Researcher: The target is the GTP-binding protein Era from Salipiger, possibly just one domain of it. The site combines a helical stretch with neighbouring strands, and the binder is a 126-residue nanobody.

Target sequence: MTMALATMAGAETLYVPTIHALQGDGSYRDSPLKGSEQGVSLGECQSQAKRWKAKNAQAIALAQESLGGARRDAAIEVSCEKL

Starting binder: QVQLVETGGGLVQPGGSLRLSCTASGFTFSSYPMNWVRQAPGKGLEWLSGIGVKGLYIYYADSVKGRFTISRDNAKNTLYLQMNSLQPDDTAVYFCAKPKDLLALIGGPSEENFYWGQGTQVTVSS

Co-folded model of the target and the binder:
């Protein structure tokens, strides 16, 4: 269901900042950032993702050491997912 | 069944040192980042330190940086916390904490997403 409440001049595509965390079985678990599940502008999404990564830098670094010998981009990453 | 057993607490004078140990069983210790958390009387949980599976990345809270040293011995399934220059404000129950999965590390240790030991009391008093 597309967000019907965007009323600014010129419709903007909305994005959800989404956490992707590597699981023990090699798959990723996706979790939207709490409070932005309805979508935000791309610029706000990028700002939220940047602040979230800075706030959680210690947890992200701890998780990074859990990567095995397989090639992986990151154990925990955040992307802006188009609604 | 995951078990974490903390030892090494006790009564110490200001300026003193203690070494805490946490013996782990019921899981592959070397596959998980491990953490120390404390709870002072009447206060919430404070994430003191965390150590990655290889011991390469180490986190310390500002309140303990320079005084506490976390380490792990994966062959002995044991996590350590060396505490130097102890102050009265370090009085607390100290817990060893294991995340249930890597996502649990986000936001720091919590009751819902971590396994905890029973804790060991550290009291710093003259």
């Amino acid at each position: 269901m597309t967000m019907a409440l965007a009323t600014m001049a010129g419709a903007e595509t909305l994005y959800v900042p989404t956490i992707h965390a590597l699981q023990g079985d090699g798959s990723y678990r996706d979790s939207p950032l709490k409070g932005s599940e309805q979508g935000v502008s791309l610029g706000e999404c990028q700002s939220q993702a940047k602040r979230w990564k800075a706030k959680n830098a210690q947890a992200i670094a701890l998780a990074q050491e859990s990567l095995g010998g397989a090639r992986r981009d990151a154990a925990i990453e955040v992307s802006c997912e188009k609604l | 069944q995951v078990q974490l057993v903390e030892t090494g607490g006790g009564l110490v004078q200001p300026g003193g040192s203690l070494r805490l140990s946490c013996t782990a069983s019921g899981f592959t210790f070397s596959s998980y980042p491990m953490n120390w958390v404390r709870q002072a009387p009447g206060k919430g949980l404070e994430w003191l330190s965390g150590i990655g599976v290889k011991g390469l990345y180490i986190y310390y809270a500002d309140s303990v940086k320079g005084r506490f040293t976390i380490s792990r011995d994966n062959a002995k399934n044991t996590l350590y916390l060396q505490m130097n220059s102890l102050q009265p404000d370090d009085t607390a129950v100290y817990f060893c904490a294991k995340p249930k999965d890597l996502l649990a590390l986000i936001g720091g240790p919590s009751e819902e997403n971590f396994y905890w030991g029973q804790g060991t009391q550290v009291t710093v008093s003259s």

Numbering is sequential along each chain, with no antibody scheme. How do the two meet?

Modeller: All structures and binding outcomes here are computed, not measured. The binder's CDR2 backbone, from V53 to Y57, hydrogen-bonds to target E65. In CDR3, D101 forms a salt bridge with target R29, while L102, L103, L105 and I106 lie against the helix and strands. Each step is compared with the incumbent, the best design so far.

Researcher: The first step is Y57S+I106L. Binder Y57 touches target Q58, A61 and L62, and I106 touches target W52, N56 and I76. Might this variant be expected to bind more poorly?

Modeller: No; it is predicted to bind better and becomes the incumbent. S57 adds a side-chain hydrogen bond to target E65, while L106 keeps the same partners. A hydroxyl plausibly suits that carboxylate, though this step cannot separate the mutations.

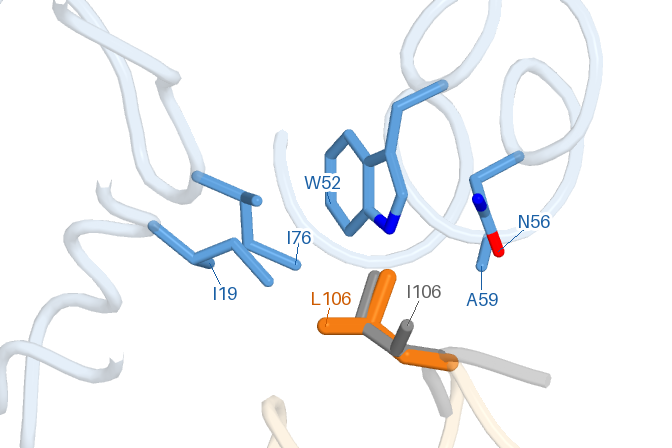
I106L near target W52, N56 and I76, with the old side chain gray, the new one orange and target residues blue. In every panel, a dashed line is a polar contact in that particular model; the text counts only contacts that most of the models share.

Researcher: Binder G107 has no steady target contact. What's the binding verdict on G107L?

Modeller: Favorable: much stronger predicted binding, so it joins the incumbent. L107 reaches target S31, and binder S57 gains a hydrogen bond to the backbone of target A61. Leucine probably covers surface that glycine leaves open, and may steady CDR3.

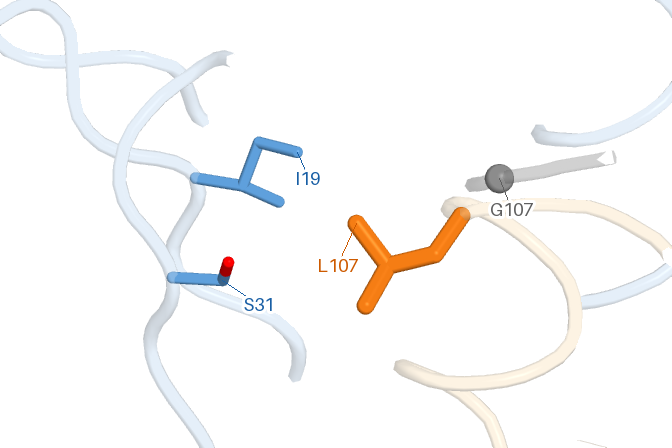
G107L near target I19 and S31, with the old binder laid onto the new pose.

Researcher: Binder S57 bonds to target A61 and E65, and L106 sits among target W52, A59, I60 and I76. Should S57I+L106I go into affinity maturation?

Modeller: No; it seems to undermine modelled binding severely. I106 adds target A63, but I57 lacks serine's side-chain hydrogen bonds, and binder L107 leaves target S31. Either the missing hydroxyl or isoleucine's branching could be responsible.

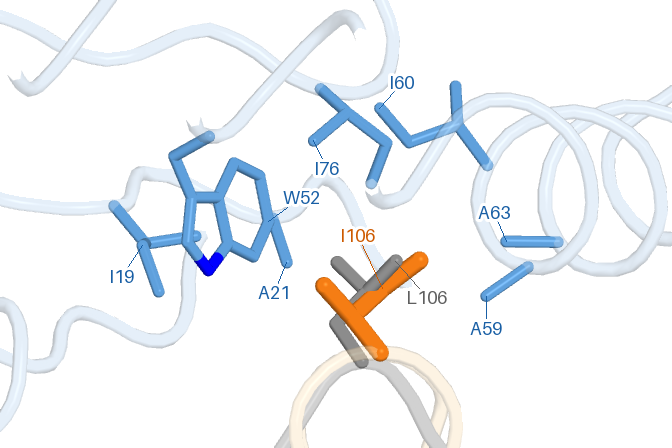
L106I among target W52, A59, I60, A63 and I76.

Researcher: Binder L56 rests against target E65 and bonds to it through the backbone. How does L56Y alter recognition?

Modeller: Predicted recognition is essentially unchanged, so leucine stays. Tyrosine keeps both interactions, which suggests that the backbone matters more here than the side chain.

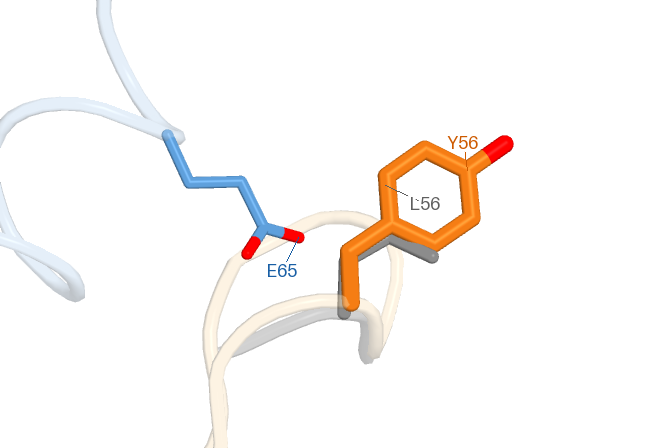
L56Y beside target E65.

Researcher: S57Y replaces the serine bonded to target A61 and E65. Briefly, how does it fare against the incumbent?

Modeller: It fares worse in the prediction. Tyrosine touches both residues but loses serine's side-chain bonds, and binder V53 loses its backbone bond to target E65. This single change supports a small hydroxyl-bearing residue here.

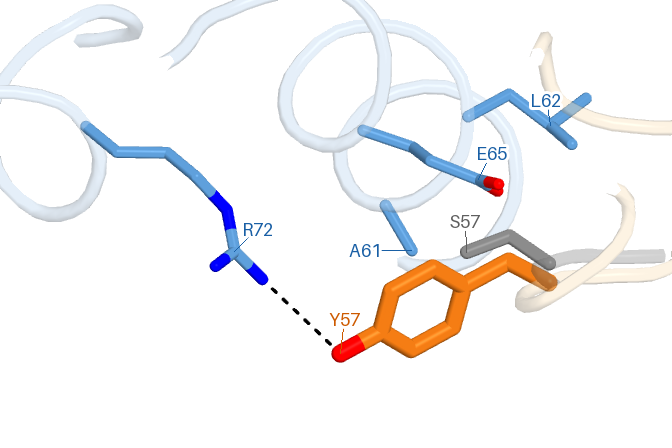
S57Y near target A61, L62 and E65.

Researcher: L56I changes the leucine lying against target E65. Might it be expected to bind more poorly?

Modeller: No; predicted binding is similar, and the incumbent stands. Isoleucine preserves the packing and backbone bond, so its different branching appears harmless.

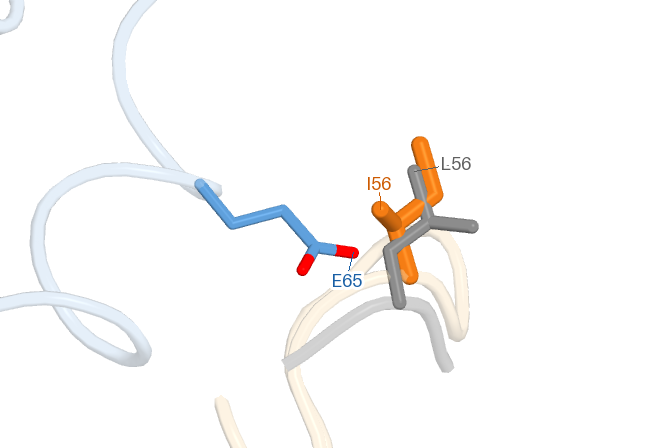
L56I beside target E65.

Researcher: Binder G52, in CDR2, only grazes target L62 and E65. What's the verdict on G52N?

Modeller: Unfavorable: weaker predicted binding. Asparagine makes hardly any contact either, while neighbouring binder V53 loses its hold on target E65. A side chain here probably displaces the loop.

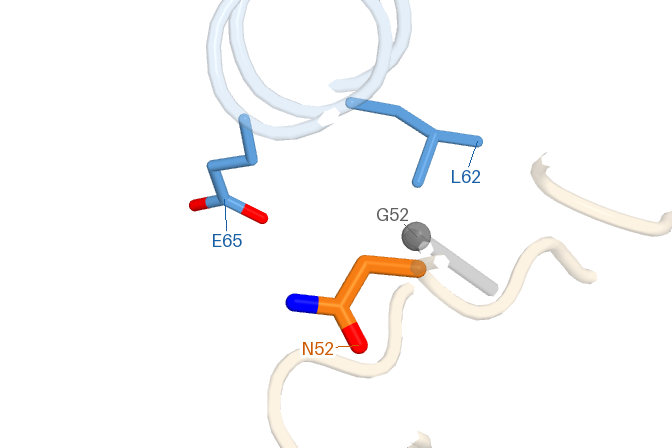
G52N near target L62 and E65.

Researcher: S57K+D101Q changes the serine bonded to target A61 and E65, and the aspartate that touches target Q23 and pairs with R29. Should it go forward?

Modeller: No; binding is expected to suffer greatly. No reliable bound arrangement emerges, so new contacts are unknown. Crowding by lysine or loss of the salt bridge could contribute.

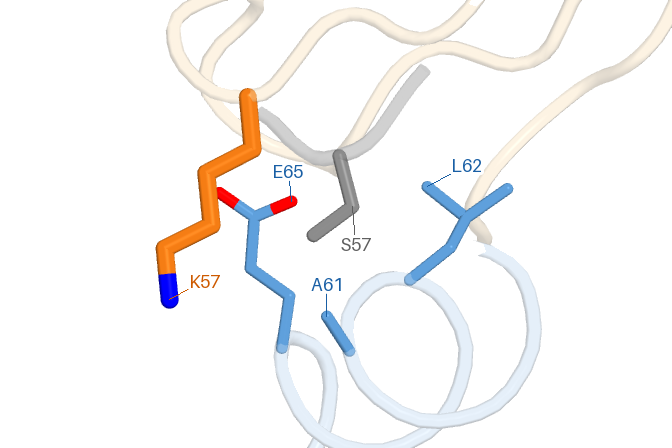
S57K near target A61, L62 and E65.

Researcher: Binder G55 and L56 both make backbone bonds to target E65. How does G55K+L56A alter recognition?

Modeller: Predicted recognition worsens sharply. Both positions lose those bonds and scarcely reach the glutamate. The turn may need glycine's flexibility, although shortening the leucine could also matter.

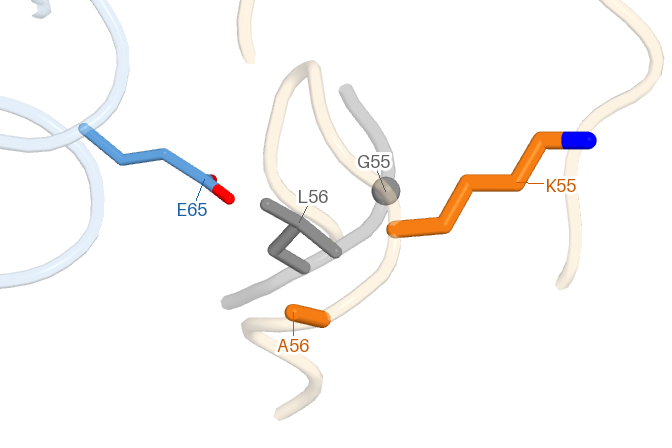
G55K+L56A beside target E65.

Researcher: G52H replaces the glycine that skims target L62 and E65. How does it compare with the incumbent?

Modeller: It is predicted to fare far worse. Histidine bonds to the backbone of target E65, but binder V53 again loses that residue. As with asparagine, added bulk seems to disturb the loop, here despite a new bond.

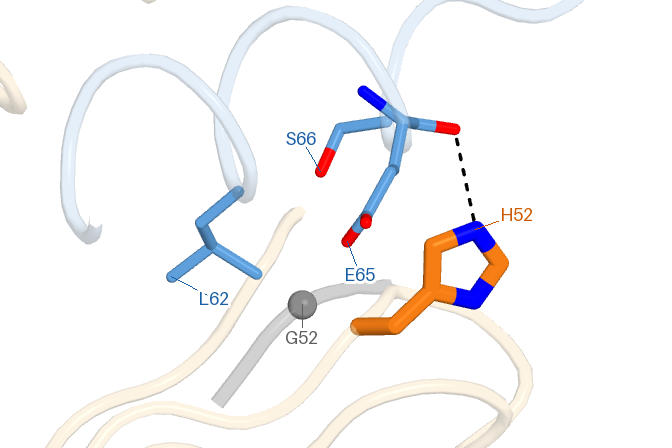
G52H near target L62, E65 and S66.

Researcher: Binder V53 lies against target E65 and S66, with its backbone bonded to E65. Might V53H bind more poorly?

Modeller: Yes, much poorer binding is expected. Histidine touches both residues, but bonds to the glutamate's backbone in place of the original bond. The ring may fit poorly, though the contacts hardly explain so large a loss.

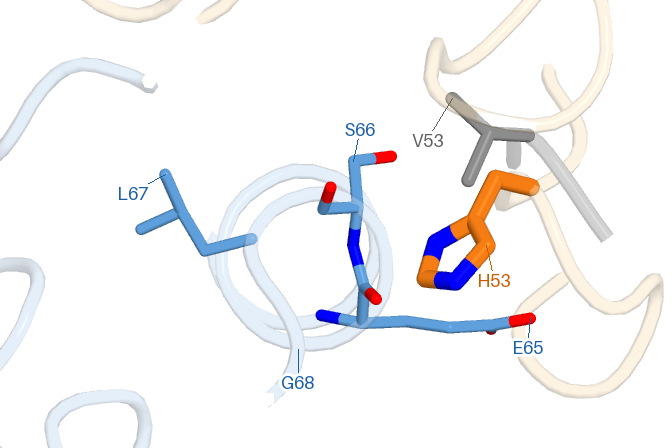
V53H near target E65, S66 and L67.

Researcher: Binder S57 bonds to target A61 and E65, while L105 covers target L62 and A63. What's the verdict on S57D+L105W?

Modeller: Unfavorable: far weaker predicted binding, with no dependable placement of the binder. Aspartate may repel target E65, and tryptophan may be too large against the helix, but neither effect is isolated.

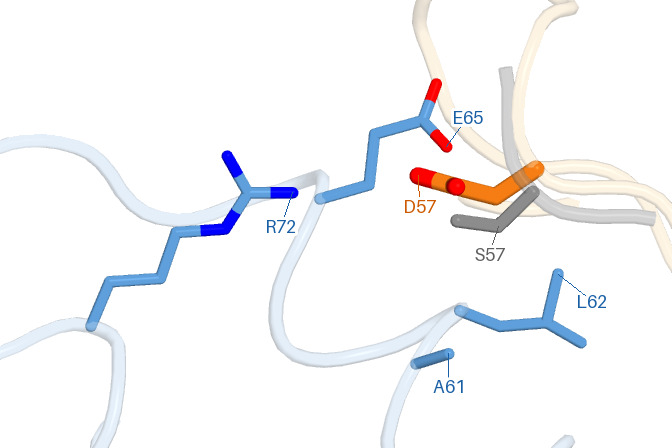
S57D near target A61, L62 and E65, with the variant laid onto the earlier design's pose.

Researcher: S57F+Y59L changes that same serine and the CDR2 tyrosine touching target Q58. Should it enter affinity maturation?

Modeller: No; it seems to undermine computed binding badly. L59 touches target Q58 and L62, and F57 meets the helix, but binder positions 54 and 57 stop hydrogen-bonding to target E65. Nonpolar contact apparently cannot replace those bonds.

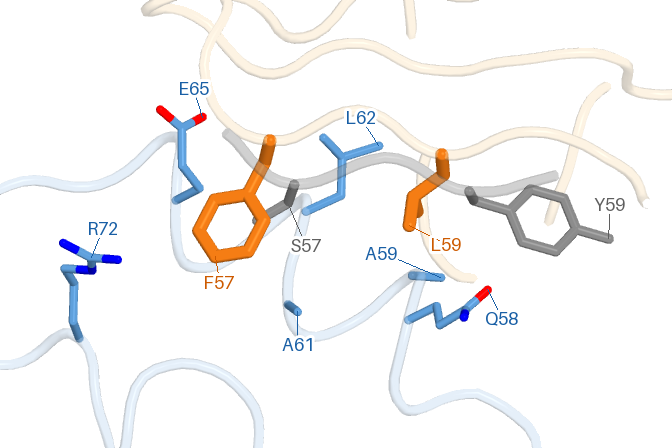
S57F+Y59L near target Q58, A61, L62 and E65.

Researcher: Binder D101 pairs with target R29, and L106 nestles among target W52, A59, I60 and I76. How does D101Q+L106Y alter recognition?

Modeller: Modelled recognition worsens greatly, and the complex is too uncertain to assign contacts. Glutamine removes the charge and tyrosine may overfill the pocket; either could account for the loss.

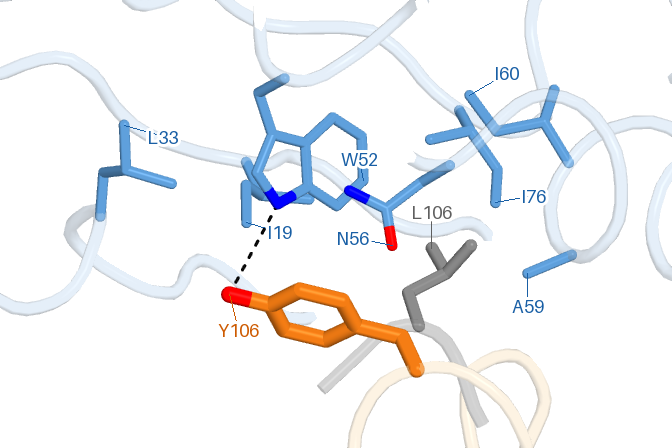
L106Y among target W52, A59, I60 and I76.

Researcher: Y59G+L106M changes the tyrosine on target Q58 and the leucine in that pocket. How does it fare against the incumbent?

Modeller: It fares better in the prediction, and both mutations are carried forward. M106 keeps leucine's partners and adds target I19. G59 makes little contact, but binder framework residue Y60 gains a backbone bond to target Q58. Methionine's flexible reach, a closer approach allowed by glycine, or both may help.

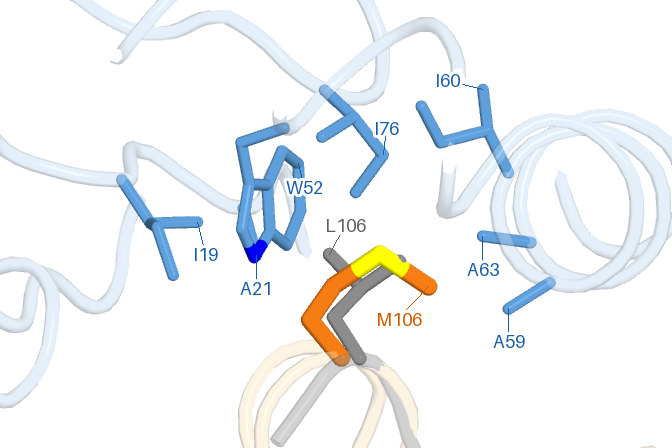
L106M among target I19, W52, A59, I60 and I76.

Researcher: Binder L56 contacts target E65, and G59 just brushes target Q58. Might L56Y+G59Q bind more poorly?

Modeller: Yes, poorer binding is expected. Y56 keeps its contacts, and Q59 touches target Q58 and L62 and bonds to the backbone of target A59. However, binder Y60 loses its bond and M106 loses target I19. Since L56Y alone is neutral in an earlier background, glutamine is the likelier cause.

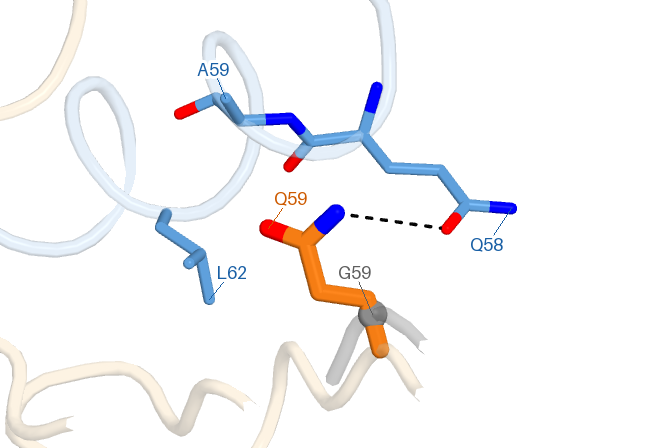
G59Q near target Q58, A59 and L62.

Researcher: Binder V53 touches target E65 and S66, and S57 now touches target A61 and L62 while bonding to E65. What's the verdict on V53H+S57N?

Modeller: Unfavorable: much weaker predicted binding. N57 still bonds to target E65 but packs less extensively, and H53 again trades away the original backbone bond. V53H is damaging alone, so asparagine's share is unclear.

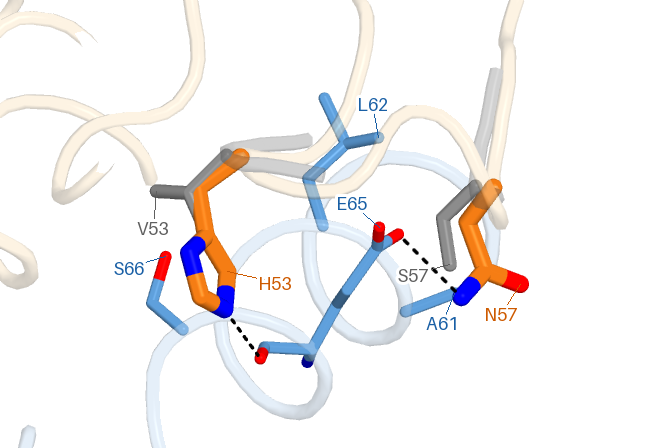
V53H+S57N near target A61, L62, E65 and S66.

Researcher: V53P+D101W replaces the valine on target E65 and S66, and the aspartate on target Q23 and R29. Should it go forward?

Modeller: No; predicted binding falls steeply, and no trustworthy pose remains. Proline has no backbone NH to donate and tryptophan cannot form a salt bridge, so both polar anchors may be compromised.

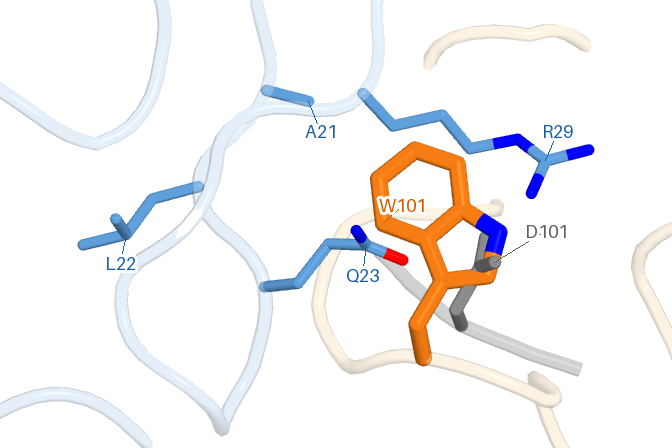
D101W near target Q23 and R29.

Researcher: Binder K54 and L56 make backbone bonds to target E65, which the leucine also leans against. How does K54N+L56N alter recognition?

Modeller: Predicted recognition is about the same, so the incumbent stays. Both backbone bonds survive while leucine's packing disappears, suggesting that neither that packing nor lysine's charge is essential.

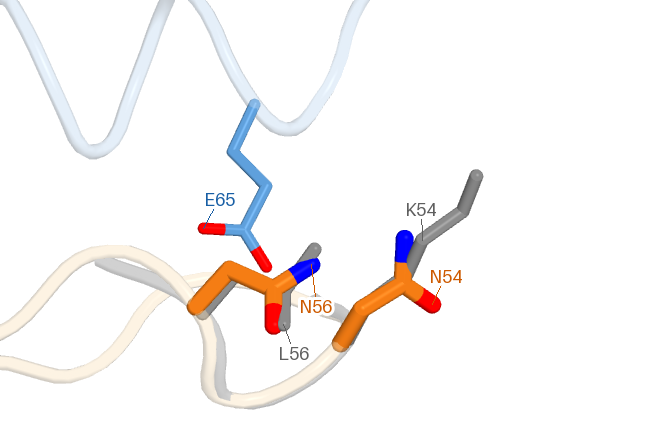
K54N+L56N beside target E65.

Researcher: Which design ranks best overall?

Modeller: The one carrying Y57S+Y59G+I106M+G107L, which is predicted to bind far better than the start, with a confidently modelled interface.

Its sequence is: QVQLVETGGGLVQPGGSLRLSCTASGFTFSSYPMNWVRQAPGKGLEWLSGIGVKGLSIGYADSVKGRFTISRDNAKNTLYLQMNSLQPDDTAVYFCAKPKDLLALMLGPSEENFYWGQGTQVTVSS

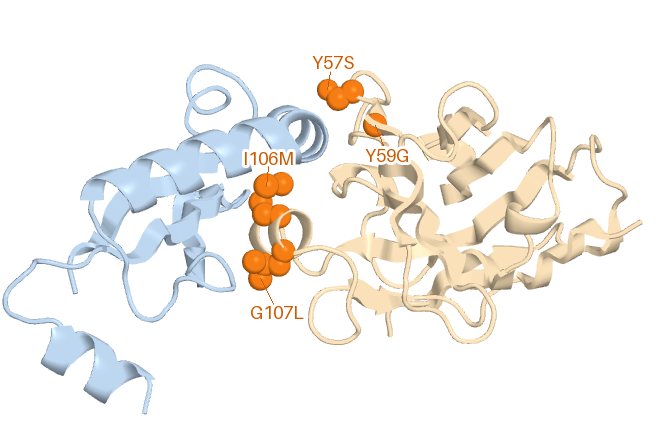
The whole final complex, with the target pale blue, the binder pale orange and side chains that differ from the start as orange spheres.

Researcher: What does this target want from a binder?

Modeller: The predictions favor a CDR2 whose backbone, from 53 to 57, wraps around target E65. That goes with glycine at 52, valine at 53, a small hydrogen-bonding serine at 57 and probably glycine at 55. Binder positions 54 and 56 are more permissive as long as their backbone bonds survive.

In CDR3, they favor nonpolar side chains across the helix and strands: leucines at 102, 103 and 105, and leucine at 107 against target S31, the clearest single gain. Methionine at 106, in the pocket beside target W52, is favored jointly with glycine at 59. Binder D101 appears worth keeping opposite target R29, although it is never changed alone.

The predictions argue against added bulk at binder position 52, histidine at 53 and large residues at 57. On the less certain evidence of paired mutations, they also discourage charge at 57, glutamine at 59 and large aromatic rings at 105 or 106.